# A nanobody against an Acuticoccus EthD domain

The target was an EthD domain-containing protein from Acuticoccus. Its site combined the edge of a β-strand, the loop leading into it and nearby helical surfaces.

Target sequence: MITRIGLFDGTIRPGREAAFYAYVWETMLPVWQAFPGLRELDVLTGDSPELGKAYPLVTSFRFDDRAALEAALASPERQTSLEKTRGLLEMFDGRVMHQVLAPLSRP

Starting nanobody: QVQLVESGGGLVQAGGSLRLSCAASGFIEGIVIMAWYRQAPGKEREWVAAINTGDDSTRYADSVKGRFTISRDNAKNTVYLQMNSLKPEDTAVYYCNVMKGVSPFKWVAYWGQGTQVTVSA

The two are predicted to dock like this:
Amino acid sequence: MITRIGLFDGTIRPGREAAFYAYVWETMLPVWQAFPGLRELDVLTGDSPELGKAYPLVTSFRFDDRAALEAALASPERQTSLEKTRGLLEMFDGRVMHQVLAPLSRP
Amino acid sequence: QVQLVESGGGLVQAGGSLRLSCAASGFIEGIVIMAWYRQAPGKEREWVAAINTGDDSTRYADSVKGRFTISRDNAKNTVYLQMNSLKPEDTAVYYCNVMKGVSPFKWVAYWGQGTQVTVSA
């Protein structure tokens, strides 16, 4: 499996926390759930950080392989996600970082 | 676990029609998307159509728009694919797929075993 992690690196603007998460539930999730080839979706919030800061939102998208991931990233669903994310970022001071992860290989 | 069983595949001549069915059973609570995929011999599995269970909005791959219709029967937890104006390039194994919530923060896809569709020239 190949995983694409999204990390919201920053802070939700003061007084916008409820609206931010409502937007995730009502606007982002329907689009994310519909990504073609998606095997698993996790949507999480940061809790007690051991060092540094808690991320207000962490996403994990899992796919069978790199080809499935690339097809999803090229999809109309991904384009809709990019558009809708602009509305989410109006309530957020920071950036979204992405990392593609592969299983640890044995030496 | 949720189980998905496809039916309605078969042999049909070009220009003909078929209607595929997929029945979901078992732990069916939390299904949010129902979809059809297909895989032709020697090709990667491709998405065909999807329906959102909340508002019944539908989406189609460009290659099937205007020819295929996805629909569902909520009471029976069944999704359908009406395939009209079939072409030889529609020949494939057709798979039912659902996206289901398994916890408040996690969604997982489940697959059927597939049903063969063969379109002869």

Numbering runs sequentially along each chain and follows no antibody scheme. All structures and binding effects were computed, not measured.

In the starting model, the binder's CDR3 lay along target Arg39 to Val43, held by backbone hydrogen bonds. CDR1 met target Gln33 and Ala34, CDR2 reached target Glu77, and the framework covered target Pro36 and Gly37. Each round mutated the parent, meaning the best binder so far.

## The CDR3 strand and its flanks

Round 1 tried I33F/F105I. In CDR1, Ile33 rested on target Gln33 and Ala34; in CDR3, Phe105 touched target Leu44 and paired its backbone with Val43. The variant was predicted to be a poorer binder. It could not be placed reliably, and neither mutation could be singled out.

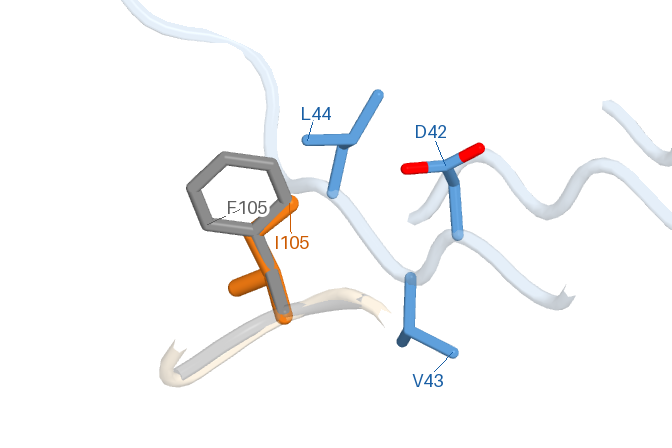
F105I beside target Asp42, Val43 and Leu44, with the old side chain gray, the new one orange and target residues blue. These views use one predicted model apiece and draw its polar contacts as dashes; the description keeps to bonds found in a majority of the models.

Round 2 tried R59L/F105M, changing the same phenylalanine along with Arg59 of CDR2, which lay against target Pro76 and formed a salt bridge with Glu77. The predicted consequence was greatly weakened binding. No dependable pose emerged. Leucine cannot make that salt bridge, a plausible cost, although the methionine may have contributed.

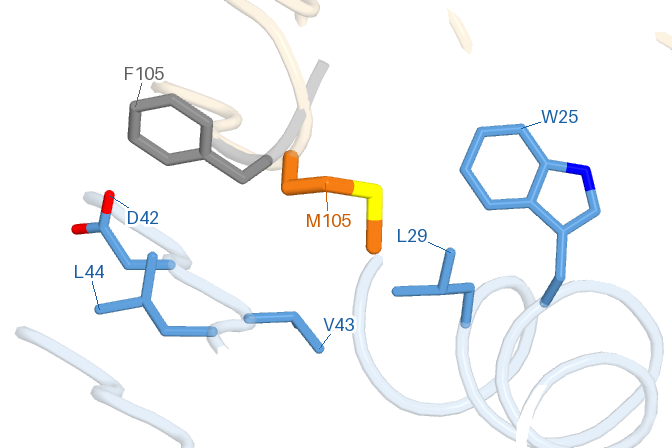
F105M with target Trp25, Leu29 and Asp42 to Leu44.

Round 3 made W107V alone. This CDR3 tryptophan nestled among target Trp25, Leu29, Gln33, Leu41 and Val43, its backbone hydrogen-bonded to that of Leu41. In the variant, the binder's modelled hold was far weaker. Its placement was uncertain, but valine is probably too short to span helix and strand as the indole ring did.

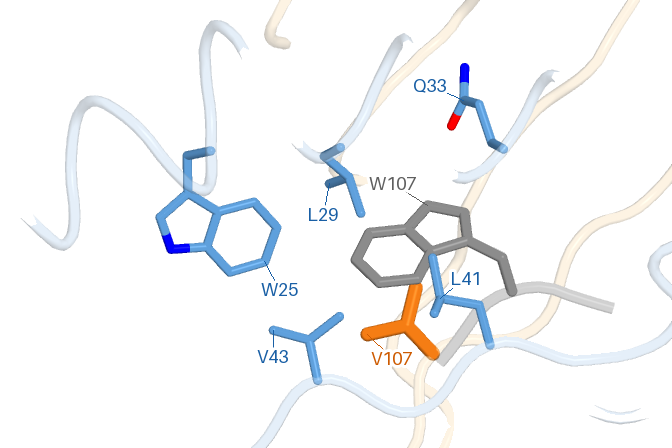
W107V among target Trp25, Leu29, Gln33, Leu41 and Val43.

Round 4 tried P104W/V108N in CDR3, where Pro104 only grazed target Trp25 and Val108 leaned on target Glu40. The pair hurt predicted binding badly and left no trustworthy pose. Losing a rigid proline or a strand-favoring valine could have disturbed the loop's shape.

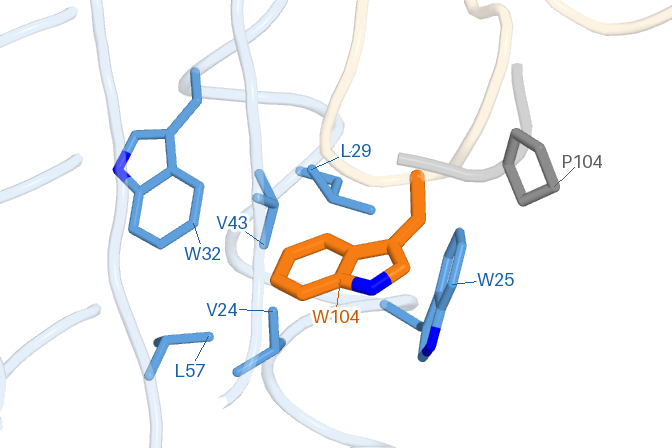
P104W laid onto the parent's pose, near target Val24, Trp25, Leu29 and Trp32.

Round 5 returned to the tryptophan between the target's helix and strand with W107M. When it was introduced into the parent, computed binding was greatly weakened, and no convincing complex formed. Methionine is longer than valine and also hydrophobic, which suggested that the ring's broad, flat shape mattered.

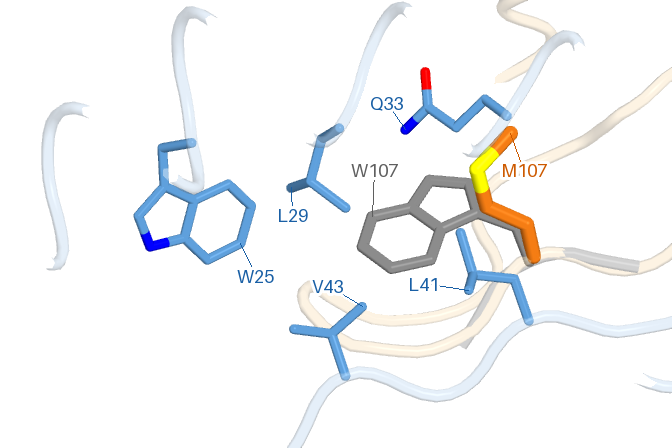
W107M laid onto the parent's pose, among target Trp25, Leu29, Gln33, Leu41 and Val43.

Round 6 tried V32Y/R59V. Binder Val32 touched target Gln33, while binder Arg59 paired with target Glu77. The variant was modelled as a severely compromised binder with no settled position. Either the bulkier CDR1 residue or the missing charge could have been responsible.

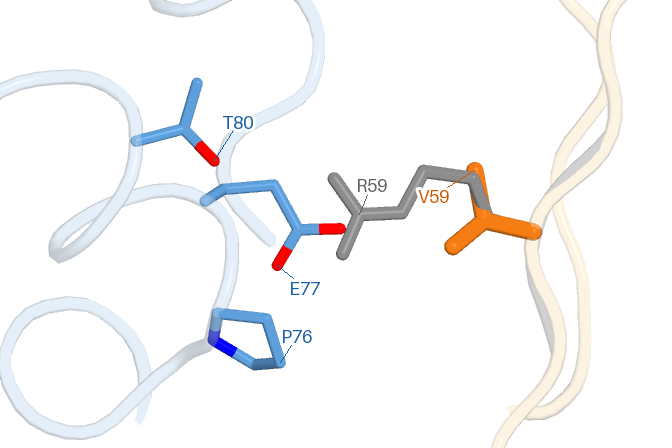
R59V laid onto the parent's pose, beside target Pro76, Glu77 and Thr80.

## Along the target's strand edge

Round 7 tried N52S/K106R. Asn52 in CDR2 had no lasting target contact, and Lys106 in CDR3 formed salt bridges with target Glu40 and Asp42. The predicted consequence was strengthened binding, and this became the parent. Ser52 also lacked a steady partner, while Arg106 kept the bridges but approached the positive target Arg62. These contacts did not explain the gain.

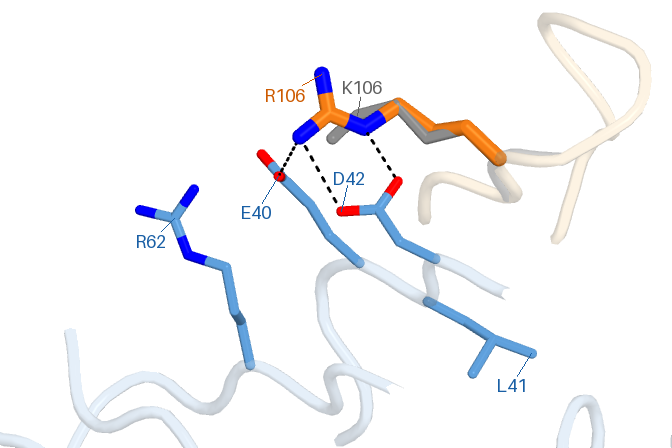
K106R with target Glu40, Leu41, Asp42 and Arg62.

Round 8 tried I33V/A109P. Binder Ile33 touched target Gln33, and Ala109 in CDR3 sat against target Arg39, their backbones hydrogen-bonded. The variant's computed hold was much weaker, and its pose unreliable. Proline lacks an amide hydrogen and constrains the backbone, so it may have disrupted the strand pairing.

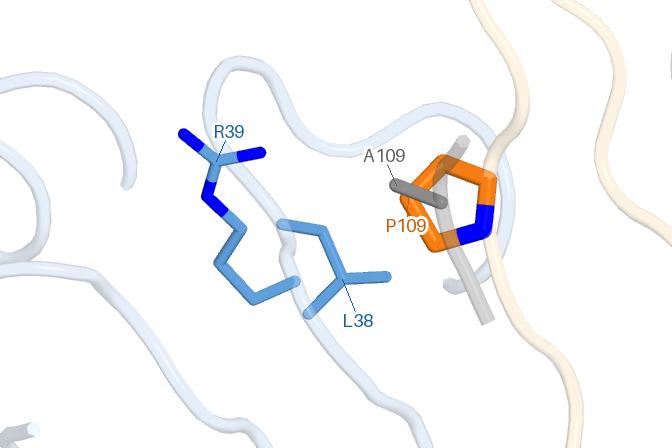
A109P beside target Leu38 and Arg39.

Round 9 made F105G, removing the binder ring that lay on target Leu44. The mutation helped predicted binding and was carried forward. Gly105 retained the backbone bond to target Val43, although the Leu44 contact went, as did that between binder Val108 and target Glu40. The ring was apparently dispensable, and glycine may have let the loop turn with less strain.

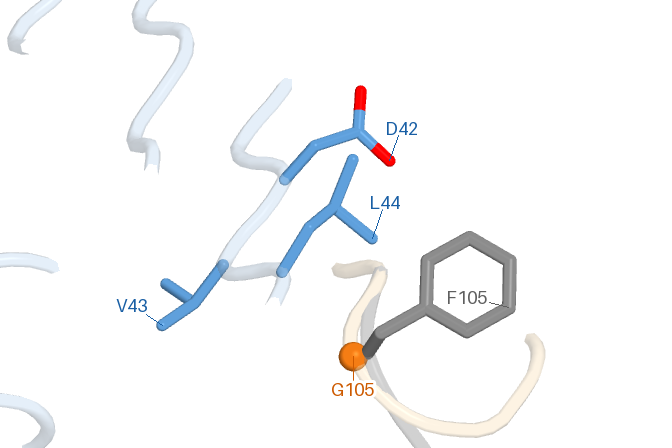
F105G beside target Asp42, Val43 and Leu44.

Round 10 made A109Q, at the alanine paired with target Arg39. Introduced into the new parent, it sharply weakened computed binding. Gln109 kept the pairing and added packing and a hydrogen bond at target Leu38. Elsewhere, binder Val108 regained target Glu40, but binder Arg59 lost its salt bridge to target Glu77. Perhaps accommodating the longer side chain shifted the whole binder, outweighing the local gains.

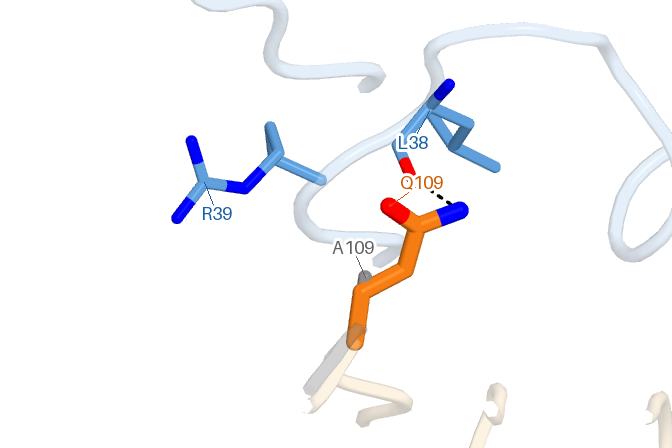
A109Q beside target Leu38 and Arg39.

Round 11 tried V32E/R106L. Binder Val32 touched target Gln33, and binder Arg106 bridged target Glu40 and Asp42. The variant was predicted to be a far poorer binder and could not be positioned with confidence. Removing a positive charge while adding a negative one probably suited this acidic patch badly.

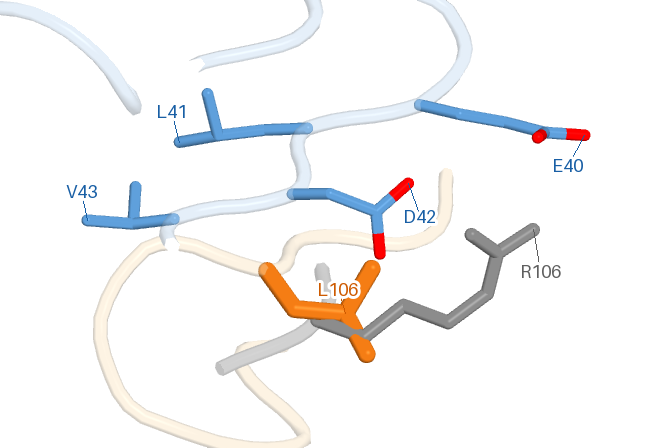
R106L laid onto the parent's pose, along target Glu40 to Val43.

Round 12 tried R106K/V108D, changing that bridging arginine and binder Val108, which now only brushed target Arg39 and Glu40. The computed consequence was much weaker binding, with no reliable pose. Lysine had made the same bridges earlier, so the likelier cause was aspartate repelling target Glu40.

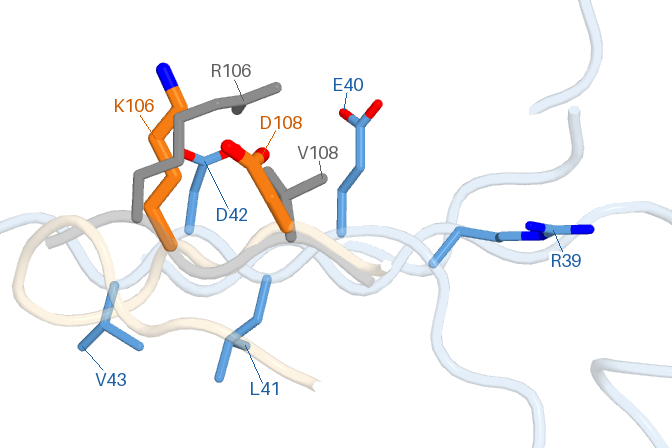
R106K/V108D laid onto the parent's pose, along target Arg39 to Asp42.

Round 13 tried R106K/A109G, at the arginine facing target Glu40 and Asp42 and the alanine against target Arg39. The binder's predicted hold was weaker. Lys106 kept the salt bridges and stayed near target Arg62; Gly109 kept its backbone bond but no longer packed against Arg39. The missing methyl group may have mattered, though it was not tested alone.

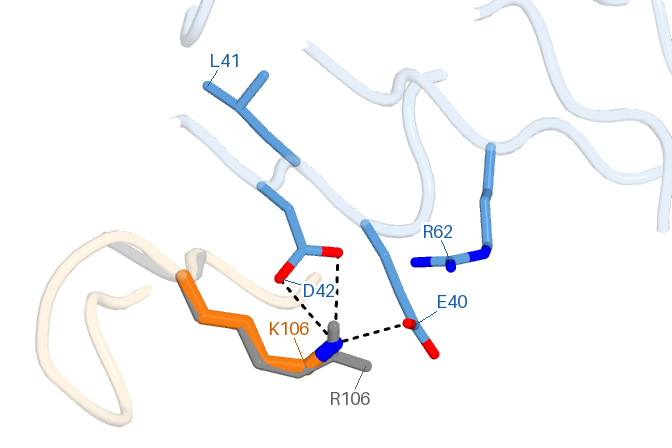
R106K with target Glu40, Leu41, Asp42 and Arg62.

## The helical surfaces and the adjoining strand

Round 14 tried I33A/W107L. Binder Ile33 covered target Gln33 and Ala34, while binder Trp107 contacted target Leu29, Gln33, Leu41 and Val43. The pair hurt modelled binding severely, leaving the pose undetermined. Both mutations removed hydrophobic surface, and the earlier tryptophan replacements suggested that W107L could have sufficed.

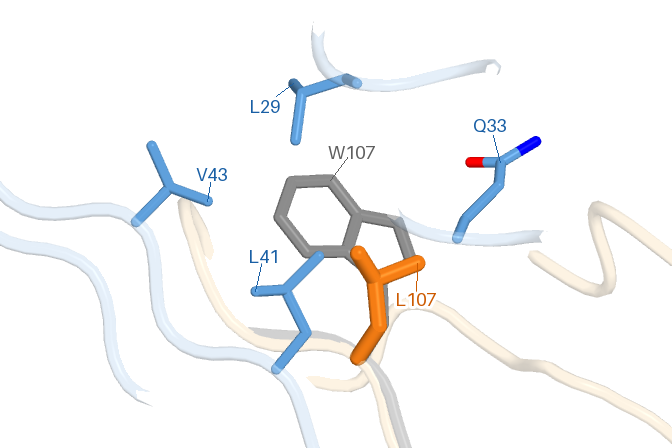
W107L among target Leu29, Gln33, Leu41 and Val43.

Round 15 tried I33V/R106K, at the isoleucine on target Gln33 and Ala34 and the arginine bridging target Glu40 and Asp42. When these entered the parent, predicted binding improved, and both were kept. Val33 preserved the packing, and Lys106 made the salt bridges without approaching target Arg62. Binder Arg45 no longer sat near target Arg39, and binder Trp111 lost its contact there. Reduced charge repulsion may have helped, but neither mutation could take sole credit.

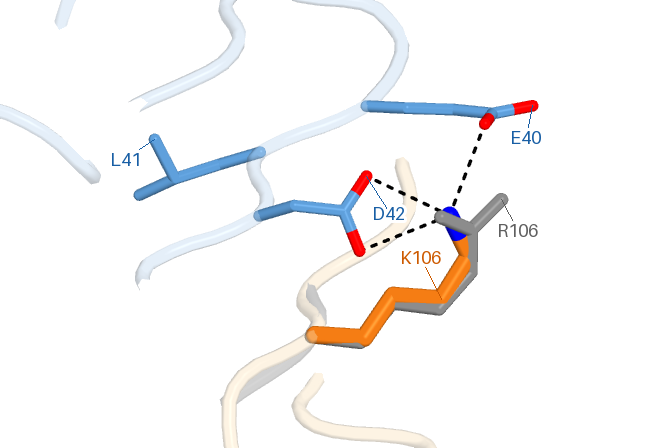
R106K beside target Glu40, Leu41 and Asp42.

Round 16 made V33T, at the new valine resting on target Gln33 and Ala34. The variant was predicted to be a greatly compromised binder. Thr33 traded that packing for a hydrogen bond to the Gln33 backbone, and binder Lys106 again neared target Arg62. Since threonine and valine are similar in size, this spot seemed to prefer a nonpolar surface.

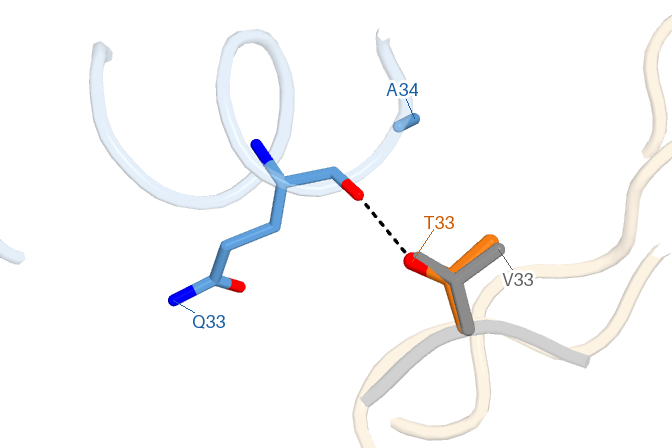
V33T beside target Gln33 and Ala34.

Round 17 tried S52T/R59N in CDR2, where Ser52 had no persistent contact and Arg59 formed its salt bridge with target Glu77. The modelled consequence was weakened binding. Thr52 found no steady partner either, and Asn59 hydrogen-bonded to Glu77, probably an incomplete substitute for a charge pair.

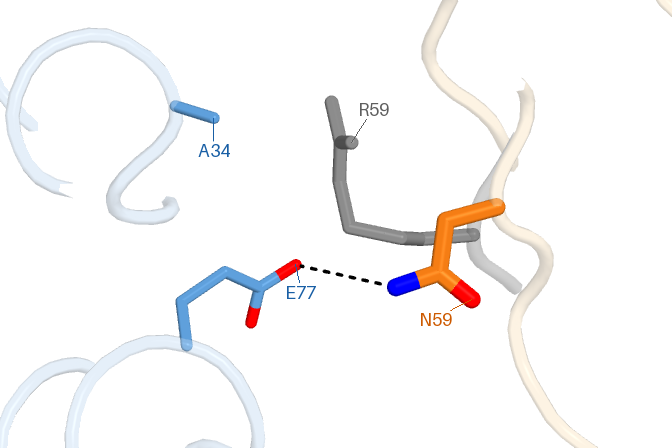
R59N with target Ala34 and Glu77.

Round 18 made V32F, at the CDR1 valine touching target Gln33. The binder's computed hold was weaker. Yet Phe32 reached target Leu29, Pro30 and Gln33, with a backbone hydrogen bond to the last. Binder Arg59 also gained target Pro76, and binder Met99 gained target Gln33 and Glu40. The added contacts left the loss unexplained.

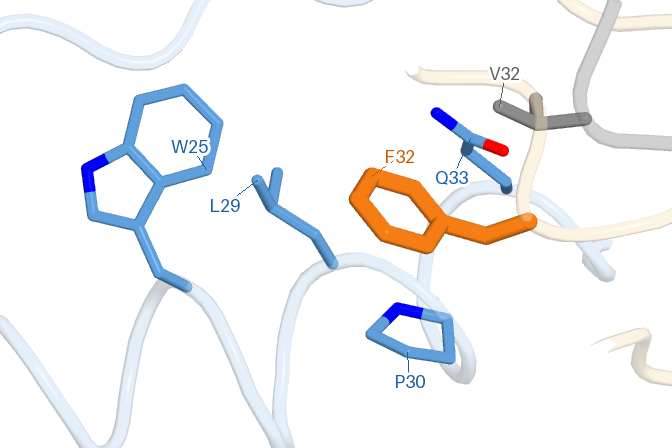
V32F with target Trp25, Leu29, Pro30 and Gln33.

Round 19 tried K106I/V108L. Binder Lys106 bridged target Glu40 and Asp42, and binder Val108 leaned on that same glutamate. The pair hurt predicted binding greatly and gave no credible pose. As in round 11, losing the positive charge was a likely cause, though again a second mutation came with it.

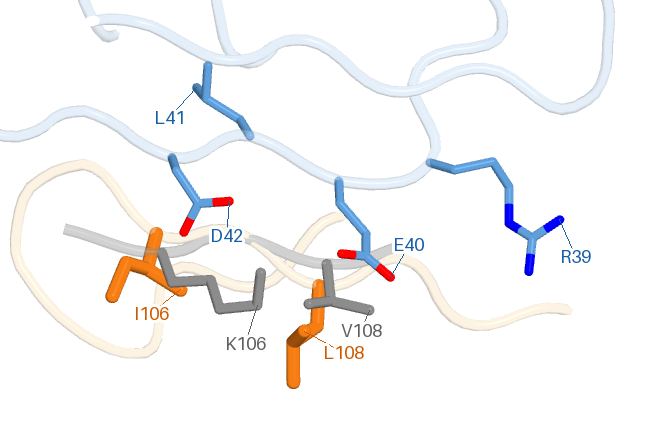
K106I/V108L laid onto the parent's pose, along target Arg39 to Asp42.

## The whole interface

The best design came from round 15 and carried I33V/N52S/F105G, position 106 having returned to lysine. It was predicted to bind far better than the starting nanobody, with a confidently modelled interface.

Final nanobody: QVQLVESGGGLVQAGGSLRLSCAASGFIEGIVVMAWYRQAPGKEREWVAAISTGDDSTRYADSVKGRFTISRDNAKNTVYLQMNSLKPEDTAVYYCNVMKGVSPGKWVAYWGQGTQVTVSA

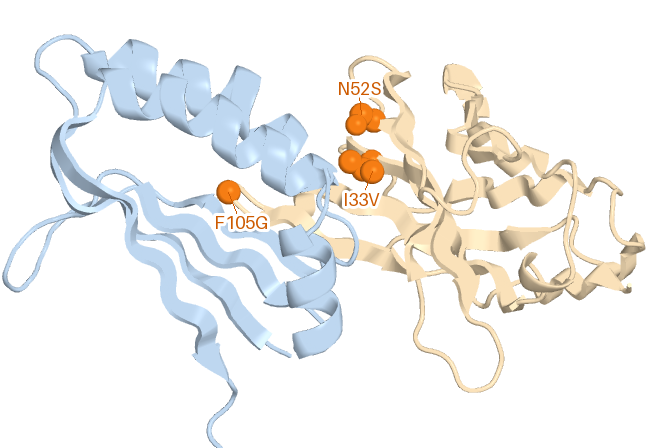
The final complex, with the target pale blue, the binder pale orange and side chains that differ from the start as orange spheres.

The predictions favored a CDR3 whose backbone at positions 105, 107 and 109 paired with target Val43, Leu41 and Arg39. On that strand, they preferred glycine at 105, a positive side chain at 106 facing target Glu40 and Asp42, and tryptophan at 107 spanning helix and strand. Alanine fared best at 109 and valine at 108, although 108 was never changed alone.

Around the strand, they favored small nonpolar residues at binder positions 32 and 33, against target Gln33 and Ala34, and arginine at 59 opposite target Glu77. Binder Tyr37, Trp47 and Met99 covered the target's loop but were never varied, and the contribution of binder Ser52 remained unknown.

The predictions argued against replacing binder Trp107 with an aliphatic residue, adding bulk at 32 or 109, or making 33 polar. From paired mutations only, they also discouraged removing the charges at 59 and 106, or placing an acid at 108 or proline at 109.